# An antibody Fv against a bacterial HIT domain-containing protein

Target sequence: MNCIFCNIEQSRIIDQDAFFFVIRDGYPVTEGHSLFIPYRHALTWFDLTSEEHAALNALLTKQKKLLQEADNTITGFNIGMNCGEDAGQSVMHCHIHLIPRRKGDMEDPKGGVRGVIPHKQKY

Starting Fv, with each chain numbered sequentially: VH: QVQLVQSGAEVKKPGSSVKVSCKASGGSFSKYVFMISWVRQAPGQGLEWMGGIITNSGITNYAQKFQGRVTITADESTSTAYMELSSLRSEDTAVYYCARGDPGYTLDVWGQGTTVTVSS VL: DIQMTQSPSSVSTSVGDRVTITCRASQDIRYFLAWYQQKPGKAPKLLIYDATNLESGVPSRFSGSGSGTDFTLTISTLQPEDFATYYCQQAYGLPLTFGGGTKVDIK

Predicted starting complex, target first:
């Protein structure tokens, strides 16, 4: 088994529940960028069970609150995931990104996740 | 190269309890998160999942059949998981296996098994 | 609970033959299926994970196929050491459940 999320070091885990663990991204887009990873080896968000979806939602909400309590400069978030190689998934174990955003961290942030195709970000 | 080594065979009377240990070698519960399951096999029968534990958090799940009779624990300092089955009956005579889930609920490493015999 | 129905319950066959074992889940489990080999007096050994992926160190004559509800383990050219009982197991959700097993005997 060569999945880097299947044998995670305990010291990297910053939060968890029965279905998911949370780590900081090793290549953060912004400070506090976090990954939400199921213990079960699901490939994508579409492979999650109803229970896993509910747990993910609760854990995302908790971490949003904790990040903002620790850093009042956080004024927004992007939440996203890459499902499949053609959408840029490089680790074949589902991981959901929570990316804190701050005033001025990008010159023109309008469009947000539309920037997955850079020339389509603006509308 | 993770190995799971279980405690030895037990002979028990009906109504008593048994506690089976499962020690991980080549790995550490204090360094890595393990998902440990317990699976039993009665003589001549198939495999039956009893429950499991996430070792760092202590979160457990039990099959409904064993709810109330089984307790699964883990000790991070010794890298040992335990399964205790109470109110033993003759139909609890089986080989009891511990197994690591990797990936997730797939059981890639198995202990050698512990035979528990329940007889009057 | 997800019921796993495995067939046949046993097969007698010859060295060199192709052996096919099937496993059916009572609901869609996508690719979350494992296959195990168990020899008498021994613990089960993982052969296939995620329906089709060969576990490290398992001979390439073993293969898995299927998704959803219907899955197959194939031994392309049976060897004497393949005499064993084979189990499927759904890894989709708790409780984990196993097929009833298939005993492969050499004729």
């Amino acid at each position: 088994m060569n999945c880097i999320f299947c044998n995670i070091e305990q010291s990297r885990i910053i939060d968890q529940d029965a279905f998911f663990f949370v780590i900081r991204d090793g290549y953060p887009v912004t400070e506090g960028h976090s990954l939400f990873i199921p213990y079960r080896h699901a490939l994508t968000w579409f492979d999650l069970t109803s229970e896993e979806h509910a747990a993910l939602n609760a854990l995302l909400t908790k971490q949003k609150k904790l990040l903002q309590e620790a850093d009042n400069t956080i004024t927004g978030f992007n939440i996203g995931m890459n499902c499949g190689e053609d959408a840029g998934q490089s680790v074949m174990h589902c991981h959901i990104h929570l990316i804190p955003r701050r005033k001025g961290d990008m010159e023109d942030p309008k469009g947000g996740v539309r920037g997955v195709i850079p020339h389509k970000q603006k509308y | 190269q993770v190995q799971l080594v279980q405690s030895g065979a037990e002979v028990k009377k009906p109504g008593s309890s048994v506690k089976v240990s499962c020690k991980a070698s080549g790995g550490s519960f204090s360094k890595y998160v393990f998902m440990i399951s317990w699976v039993r096999q009665a003589p001549g029968q198939g495999l039956e999942w009893m429950g499991g534990i996430i070792t760092n958090s202590g979160i457990t799940n039990y099959a409904q059949k064993f709810q109330g009779r089984v307790t699964i624990t883990a000790d991070e300092s010794t890298s040992t998981a335990y399964m205790e089955l109470s109110s033993l009956r003759s139909e609890d005579t089986a080989v009891y296996y511990c197994a690591r889930g990797d990936p997730g609920y797939t059981l890639d490493v198995w202990g050698q098994g512990t035979t528990v015999t329940v007889s009057s | 609970d997800i019921q796993m129905t495995q067939s046949p319950s046993s097969v007698s066959t010859s060295v060199g033959d192709r052996v096919t074992i099937t496993c059916r889940a009572s609901q869609d489990i996508r690719y979350f299926l494992a296959w195990y080999q168990q020899k008498p007096g021994k613990a089960p050994k993982l052969l296939i994970y995620d329906a089709t992926n060969l576990e490290s160190g398992v001979p390439s004559r073993f293969s898995g196929s299927g998704s959803g509800t219907d899955f197959t383990l194939t031994i392309s050219t049976l060897q004497p050491e393949d005499f064993a009982t084979y189990y499927c197991q759904q890894a989709y959700g708790l409780p984990l459940t196993f097929g009833g097993g298939t005993k492969v005997d050499i004729k």

The structures and outcomes that follow were computed rather than measured, and experiments might tell a different story.

## The CDR-H2 loop

Our first mutant carried glycine in place of heavy-chain Ile54, which lay against the target's Ala18 and Tyr39, and glutamate in place of light-chain Asp50, which grazed the target's His41. The modelled interface deteriorated sharply. The Fv could no longer be placed reliably on the target. Removing a hydrophobic side chain was a plausible cause, but we could not separate the two substitutions.

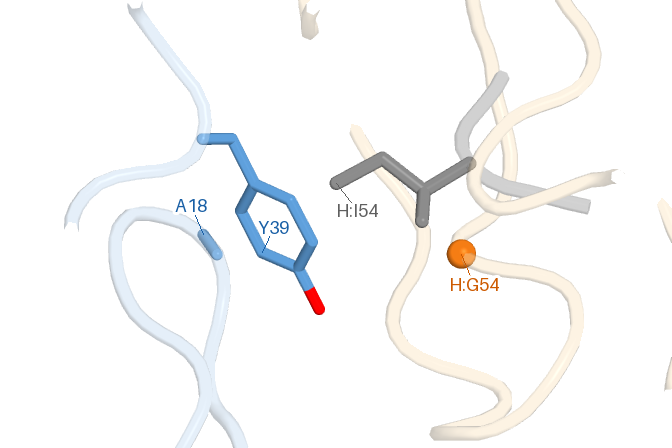
Glycine in place of heavy-chain Ile54 near the target's Ala18 and Tyr39, with the old side chain gray, the new residue orange and target residues blue. Each close-up shows one of several predicted models, with close polar atoms joined by dashes; some don't hold up in repeat predictions, and the text doesn't count them.

Back on the starting design, methionine went in place of heavy-chain Ile59, which rested on the target's Asp17 and Ala18. Here the modelled interface deteriorated. Methionine reached the same residues, while heavy-chain Val33 replaced Met35 against the target's Tyr39 and heavy-chain Pro103 picked up the target's Cys6. Perhaps a flexible chain fitted less snugly than a branched one.

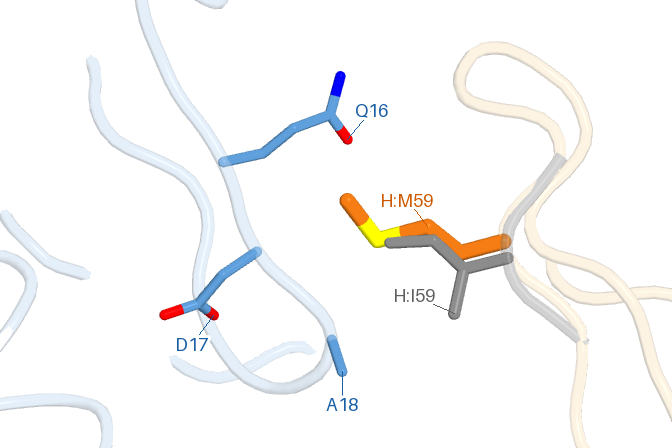
Methionine in place of heavy-chain Ile59, with the target's Gln16, Asp17 and Ala18.

Next came valine in place of heavy-chain Ile54, the partner of the target's Ala18 and Tyr39. A severe deterioration of the modelled interface followed, and no dependable binding mode emerged. Valine is just one carbon shorter, so this spot seemed to need isoleucine's full reach.

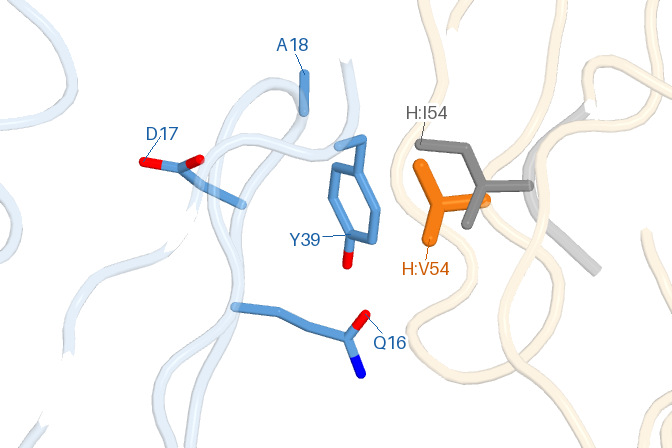
Valine in place of heavy-chain Ile54, with the target's Gln16, Asp17, Ala18 and Tyr39.

## The light-chain loops, CDR-H1 and CDR-H3

Light-chain Phe32, in CDR-L1, leaned on the target's Arg40, Ala42 and Asp47. With threonine in its place, the modelled interface deteriorated badly. The position of the Fv became uncertain, probably because a small polar residue could not cover the surface that the ring had spanned.

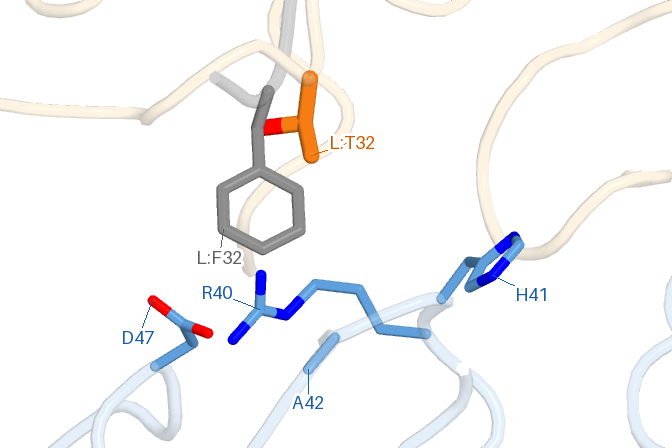
Threonine in place of light-chain Phe32, with the target's Arg40, His41, Ala42 and Asp47.

We then had glycine in place of heavy-chain Ser30, which brushed the target's Gln10, together with leucine in place of light-chain Tyr92, which touched the target's Thr49 and hydrogen-bonded through its own backbone to the target's Arg40. The pair made the modelled interface deteriorate steeply, leaving no trustworthy arrangement. Losing the ring may have mattered, but so may the looseness that glycine brings to a loop.

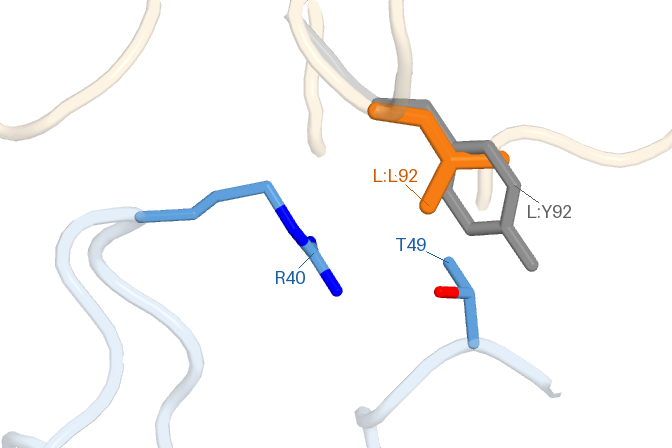
Leucine in place of light-chain Tyr92, with the target's Arg40 and Thr49.

Heavy-chain Arg100, in CDR-H3, had no lasting contact with the target. Tyrosine in its place left the modelled interface about as good as before, and the substitution was not kept. Tyrosine found no partner either, which likely explained the indifference. Heavy-chain Pro103 traded the target's Met1 and His41 for Cys6, and heavy-chain Met35 left the target's Tyr39, with little net effect.

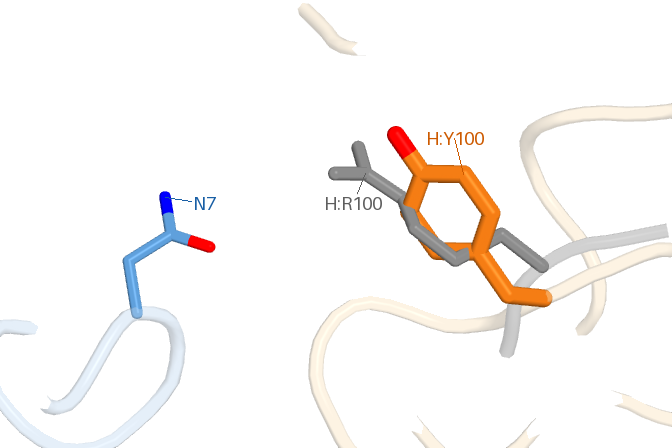
Tyrosine in place of heavy-chain Arg100, with the target's Asn7.

The next mutant combined alanine in place of heavy-chain Gly104, which skimmed the target's Tyr39, Arg40 and His41, with alanine in place of light-chain Asp50, at the edge of the target's His41. The modelled interface improved, and this became the best design so far, carrying both substitutions forward. Heavy-chain Ala104 now pressed against the target's Tyr39, heavy-chain Met35 lost that contact, and light-chain Ala50 stood clear of the target. The added methyl may have filled a gap or steadied the loop, though removing the aspartate could equally have helped.

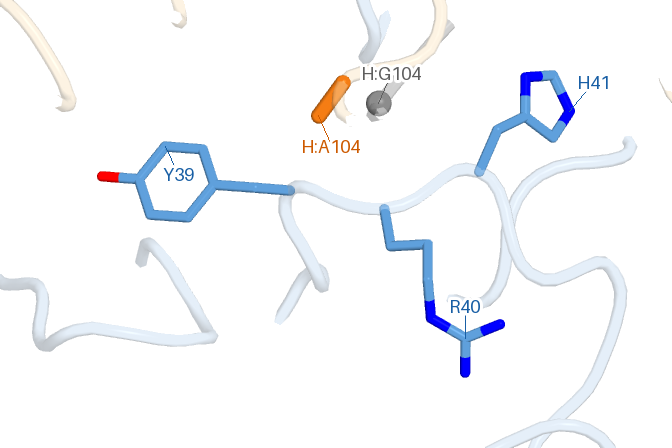
Alanine in place of heavy-chain Gly104, with the target's Tyr39, Arg40 and His41.

## Around the target's Tyr39, Arg40 and Gln16

On this new background came phenylalanine in place of heavy-chain Ile54, beside the target's Ala18 and Tyr39. The modelled interface deteriorated drastically, with no convincing docking. A rigid ring was probably too bulky, just as valine had seemed too small.

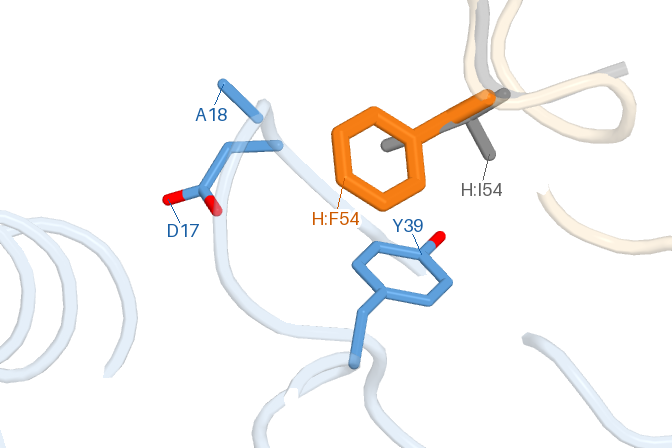
Phenylalanine in place of heavy-chain Ile54, laid onto the earlier design's pose, with the target's Asp17, Ala18 and Tyr39.

What about leucine in place of light-chain Phe32, the ring against the target's Arg40, Ala42 and Asp47? The deterioration of the modelled interface was large, and the complex had no well-defined geometry. Leucine preserves hydrophobicity, so the ring's breadth and flatness appeared to matter too.

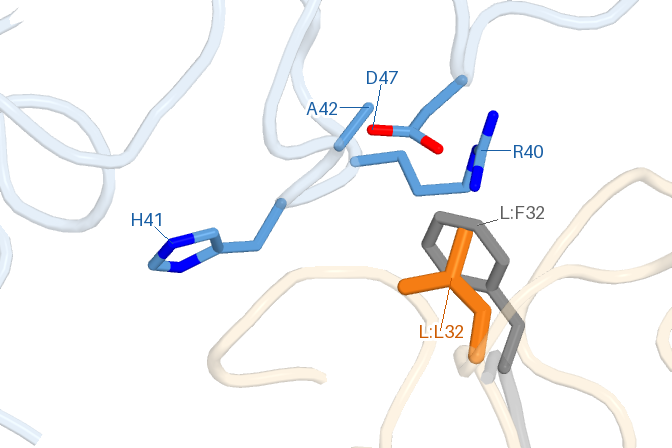
Leucine in place of light-chain Phe32, with the target's Arg40, His41, Ala42 and Asp47.

Another mutant put methionine in place of heavy-chain Ile54, again facing the target's Ala18 and Tyr39. The modelled interface deteriorated heavily, and the Fv found no secure seat. Methionine has about the same volume as isoleucine but no branch. Taken with valine and phenylalanine, this suggested a site that demanded both the size and the shape of isoleucine.

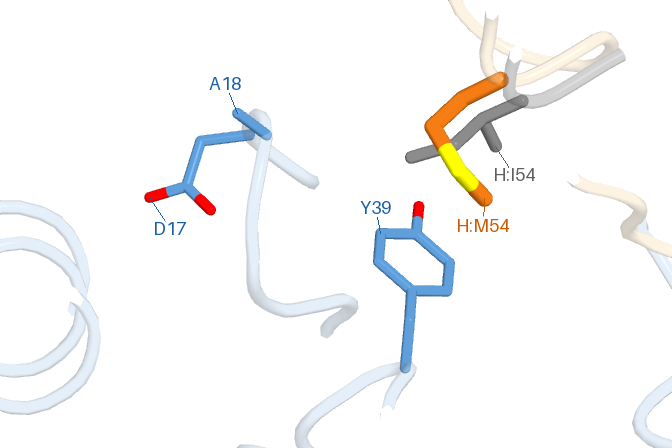
Methionine in place of heavy-chain Ile54, with the target's Asp17, Ala18 and Tyr39.

Heavy-chain Asn56 touched the target's Gln10 and hydrogen-bonded to Gln16, on a target strand. With histidine in its place, the modelled interface deteriorated. Yet histidine hydrogen-bonded to both glutamines, kept its hold on Gln10 and reached the target's Ile13. The contacts did not explain the loss, and they remind us that extra contacts need not make a better design.

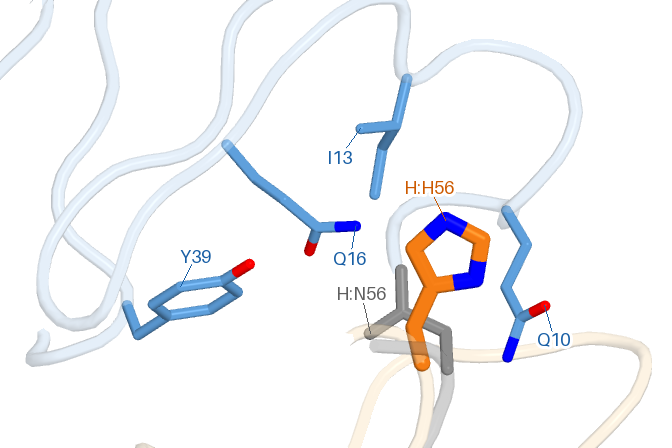
Histidine in place of heavy-chain Asn56, with the target's Gln10, Ile13, Gln16 and Tyr39.

Then came aspartate in place of light-chain Phe32, over the target's Arg40, Ala42 and Asp47. Compared with the best design so far, the modelled interface deteriorated greatly. No credible complex formed. Although aspartate might have paired with Arg40, it also brought negative charge near Asp47, and like threonine and leucine it lacked the ring, the likeliest common cause.

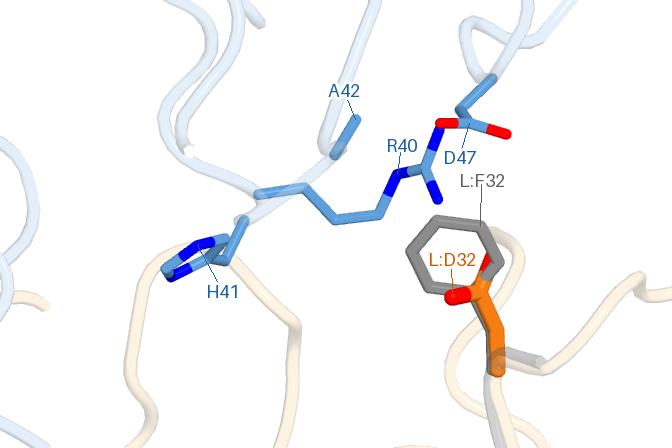
Aspartate in place of light-chain Phe32, laid onto the earlier design's pose, with the target's Arg40, His41, Ala42 and Asp47.

## Light-chain tyrosines and the heavy-chain contact surface

Light-chain Tyr31 lay along the target's Leu43 and Asp47, hydrogen-bonding to the backbone of the first and to the second as well. Aspartate in its place caused the modelled interface to deteriorate. The new residue made no persistent contact. It was presumably too short to reach, and its charge was a poor match for Asp47.

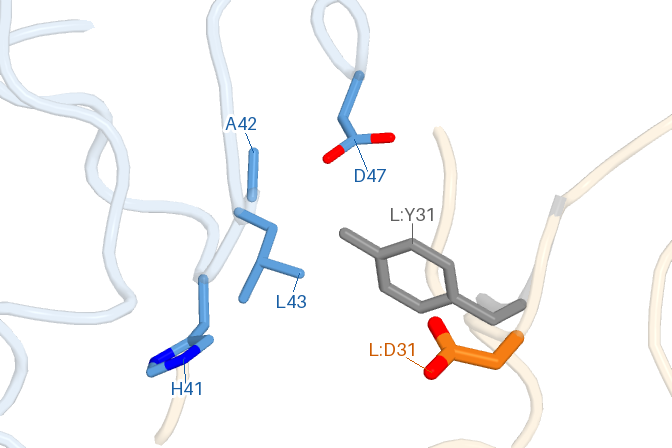
Aspartate in place of light-chain Tyr31, with the target's His41, Ala42, Leu43 and Asp47.

A double mutant had arginine in place of light-chain Tyr49, a framework residue touching the target's Met1, and lysine in place of light-chain Tyr92, which met the target's Arg40 and Thr49. The modelled interface deteriorated dramatically, and the Fv's placement was unresolved. Lysine may have been repelled by Arg40, or the ring may have been missed, as with leucine there. Neither substitution was tested alone, so the blame stayed unassigned.

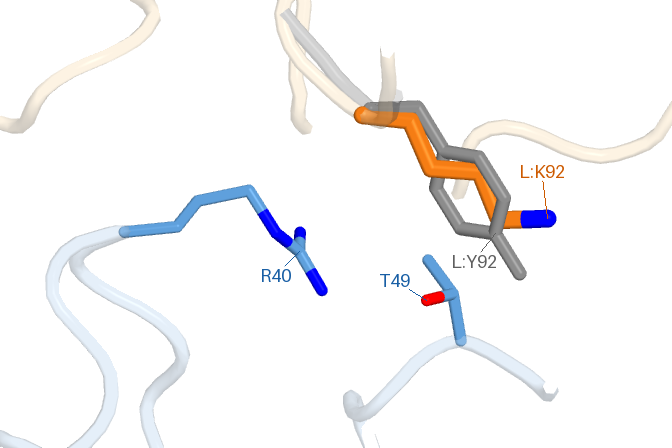
Lysine in place of light-chain Tyr92, laid onto the earlier design's pose, with the target's Arg40 and Thr49.

In CDR-H2, isoleucine went in place of heavy-chain Ser57, which sat against the target's Gln16. This improved the modelled interface, and the mutant took over as the best design so far. Isoleucine kept Gln16 and extended to the target's Asp17, while the backbone of heavy-chain Phe29 gained a hydrogen bond to the target's Gln10. Even polar residues offer carbon surface, and the larger side chain probably covered more of it.

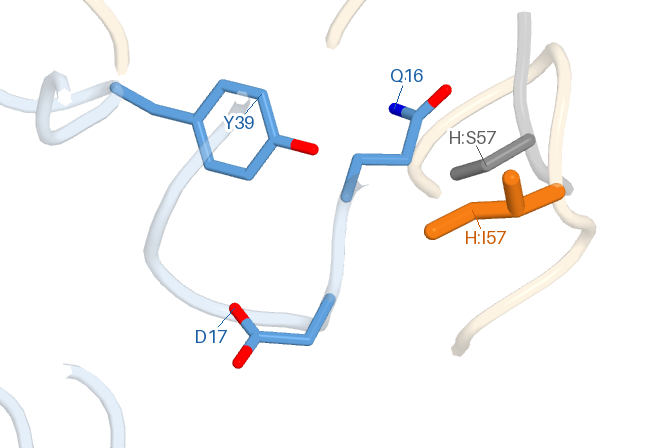
Isoleucine in place of heavy-chain Ser57, with the target's Gln16, Asp17 and Tyr39.

Building on that, we had leucine in place of light-chain Tyr49, the neighbour of the target's Met1. The modelled interface improved, so leucine joined the best design so far. It had no regular contact with the target, and the contacts offered no reason for the gain. The touch on Met1 was apparently dispensable, making it an unlikely explanation for the earlier double mutant that carried arginine here.

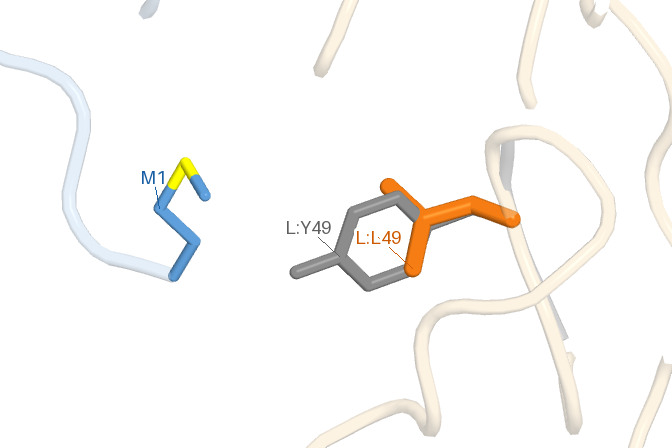
Leucine in place of light-chain Tyr49, with the target's Met1.

Heavy-chain Met35, in CDR-H1, had drifted in and out of contact with the target's Tyr39 and was now touching it. With isoleucine in its place, the modelled interface was essentially unchanged, and methionine stayed. Isoleucine touched the same tyrosine, suggesting that either hydrophobic shape would serve.

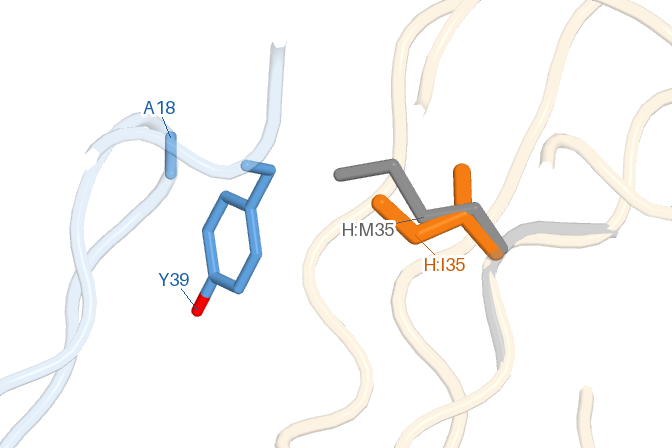
Isoleucine in place of heavy-chain Met35, with the target's Ala18 and Tyr39.

## What the target wants

The best design overall carried heavy-chain Ile57 and Ala104 with light-chain Leu49 and Ala50. Its modelled interface was greatly improved over the start and was predicted with confidence.

Final sequence: VH: QVQLVQSGAEVKKPGSSVKVSCKASGGSFSKYVFMISWVRQAPGQGLEWMGGIITNIGITNYAQKFQGRVTITADESTSTAYMELSSLRSEDTAVYYCARGDPAYTLDVWGQGTTVTVSS VL: DIQMTQSPSSVSTSVGDRVTITCRASQDIRYFLAWYQQKPGKAPKLLILAATNLESGVPSRFSGSGSGTDFTLTISTLQPEDFATYYCQQAYGLPLTFGGGTKVDIK

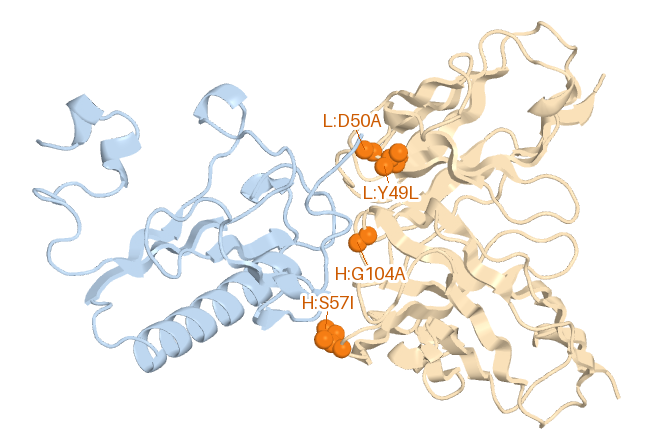
The whole final complex, with the target pale blue, the binder pale orange and the side chains that differ from the start as orange spheres.

The predictions favor two exacting anchors: isoleucine at heavy-chain 54, against the target's Ala18 and Tyr39, and phenylalanine at light-chain 32, across the target's Arg40, Ala42 and Asp47. Beside the latter, they favor tyrosine at light-chain 31, which can both pack and hydrogen-bond with the target's Leu43 and Asp47. Light-chain Tyr92 looks worth keeping, though it was only ever changed alongside another residue.

Along the target's Gln16 to Ala18, the predictions favor branched hydrophobic side chains at heavy-chain 57 and 59, with a compact polar asparagine at 56. They also favor leucine at light-chain 49, and alanines at heavy-chain 104 and light-chain 50 as a pair. Heavy-chain 35 and 100 appear more forgiving. The things to avoid, on these predictions, are aspartate facing the target's Asp47, loss of the CDR-L1 rings, and even conservative changes of size or shape at heavy-chain 54.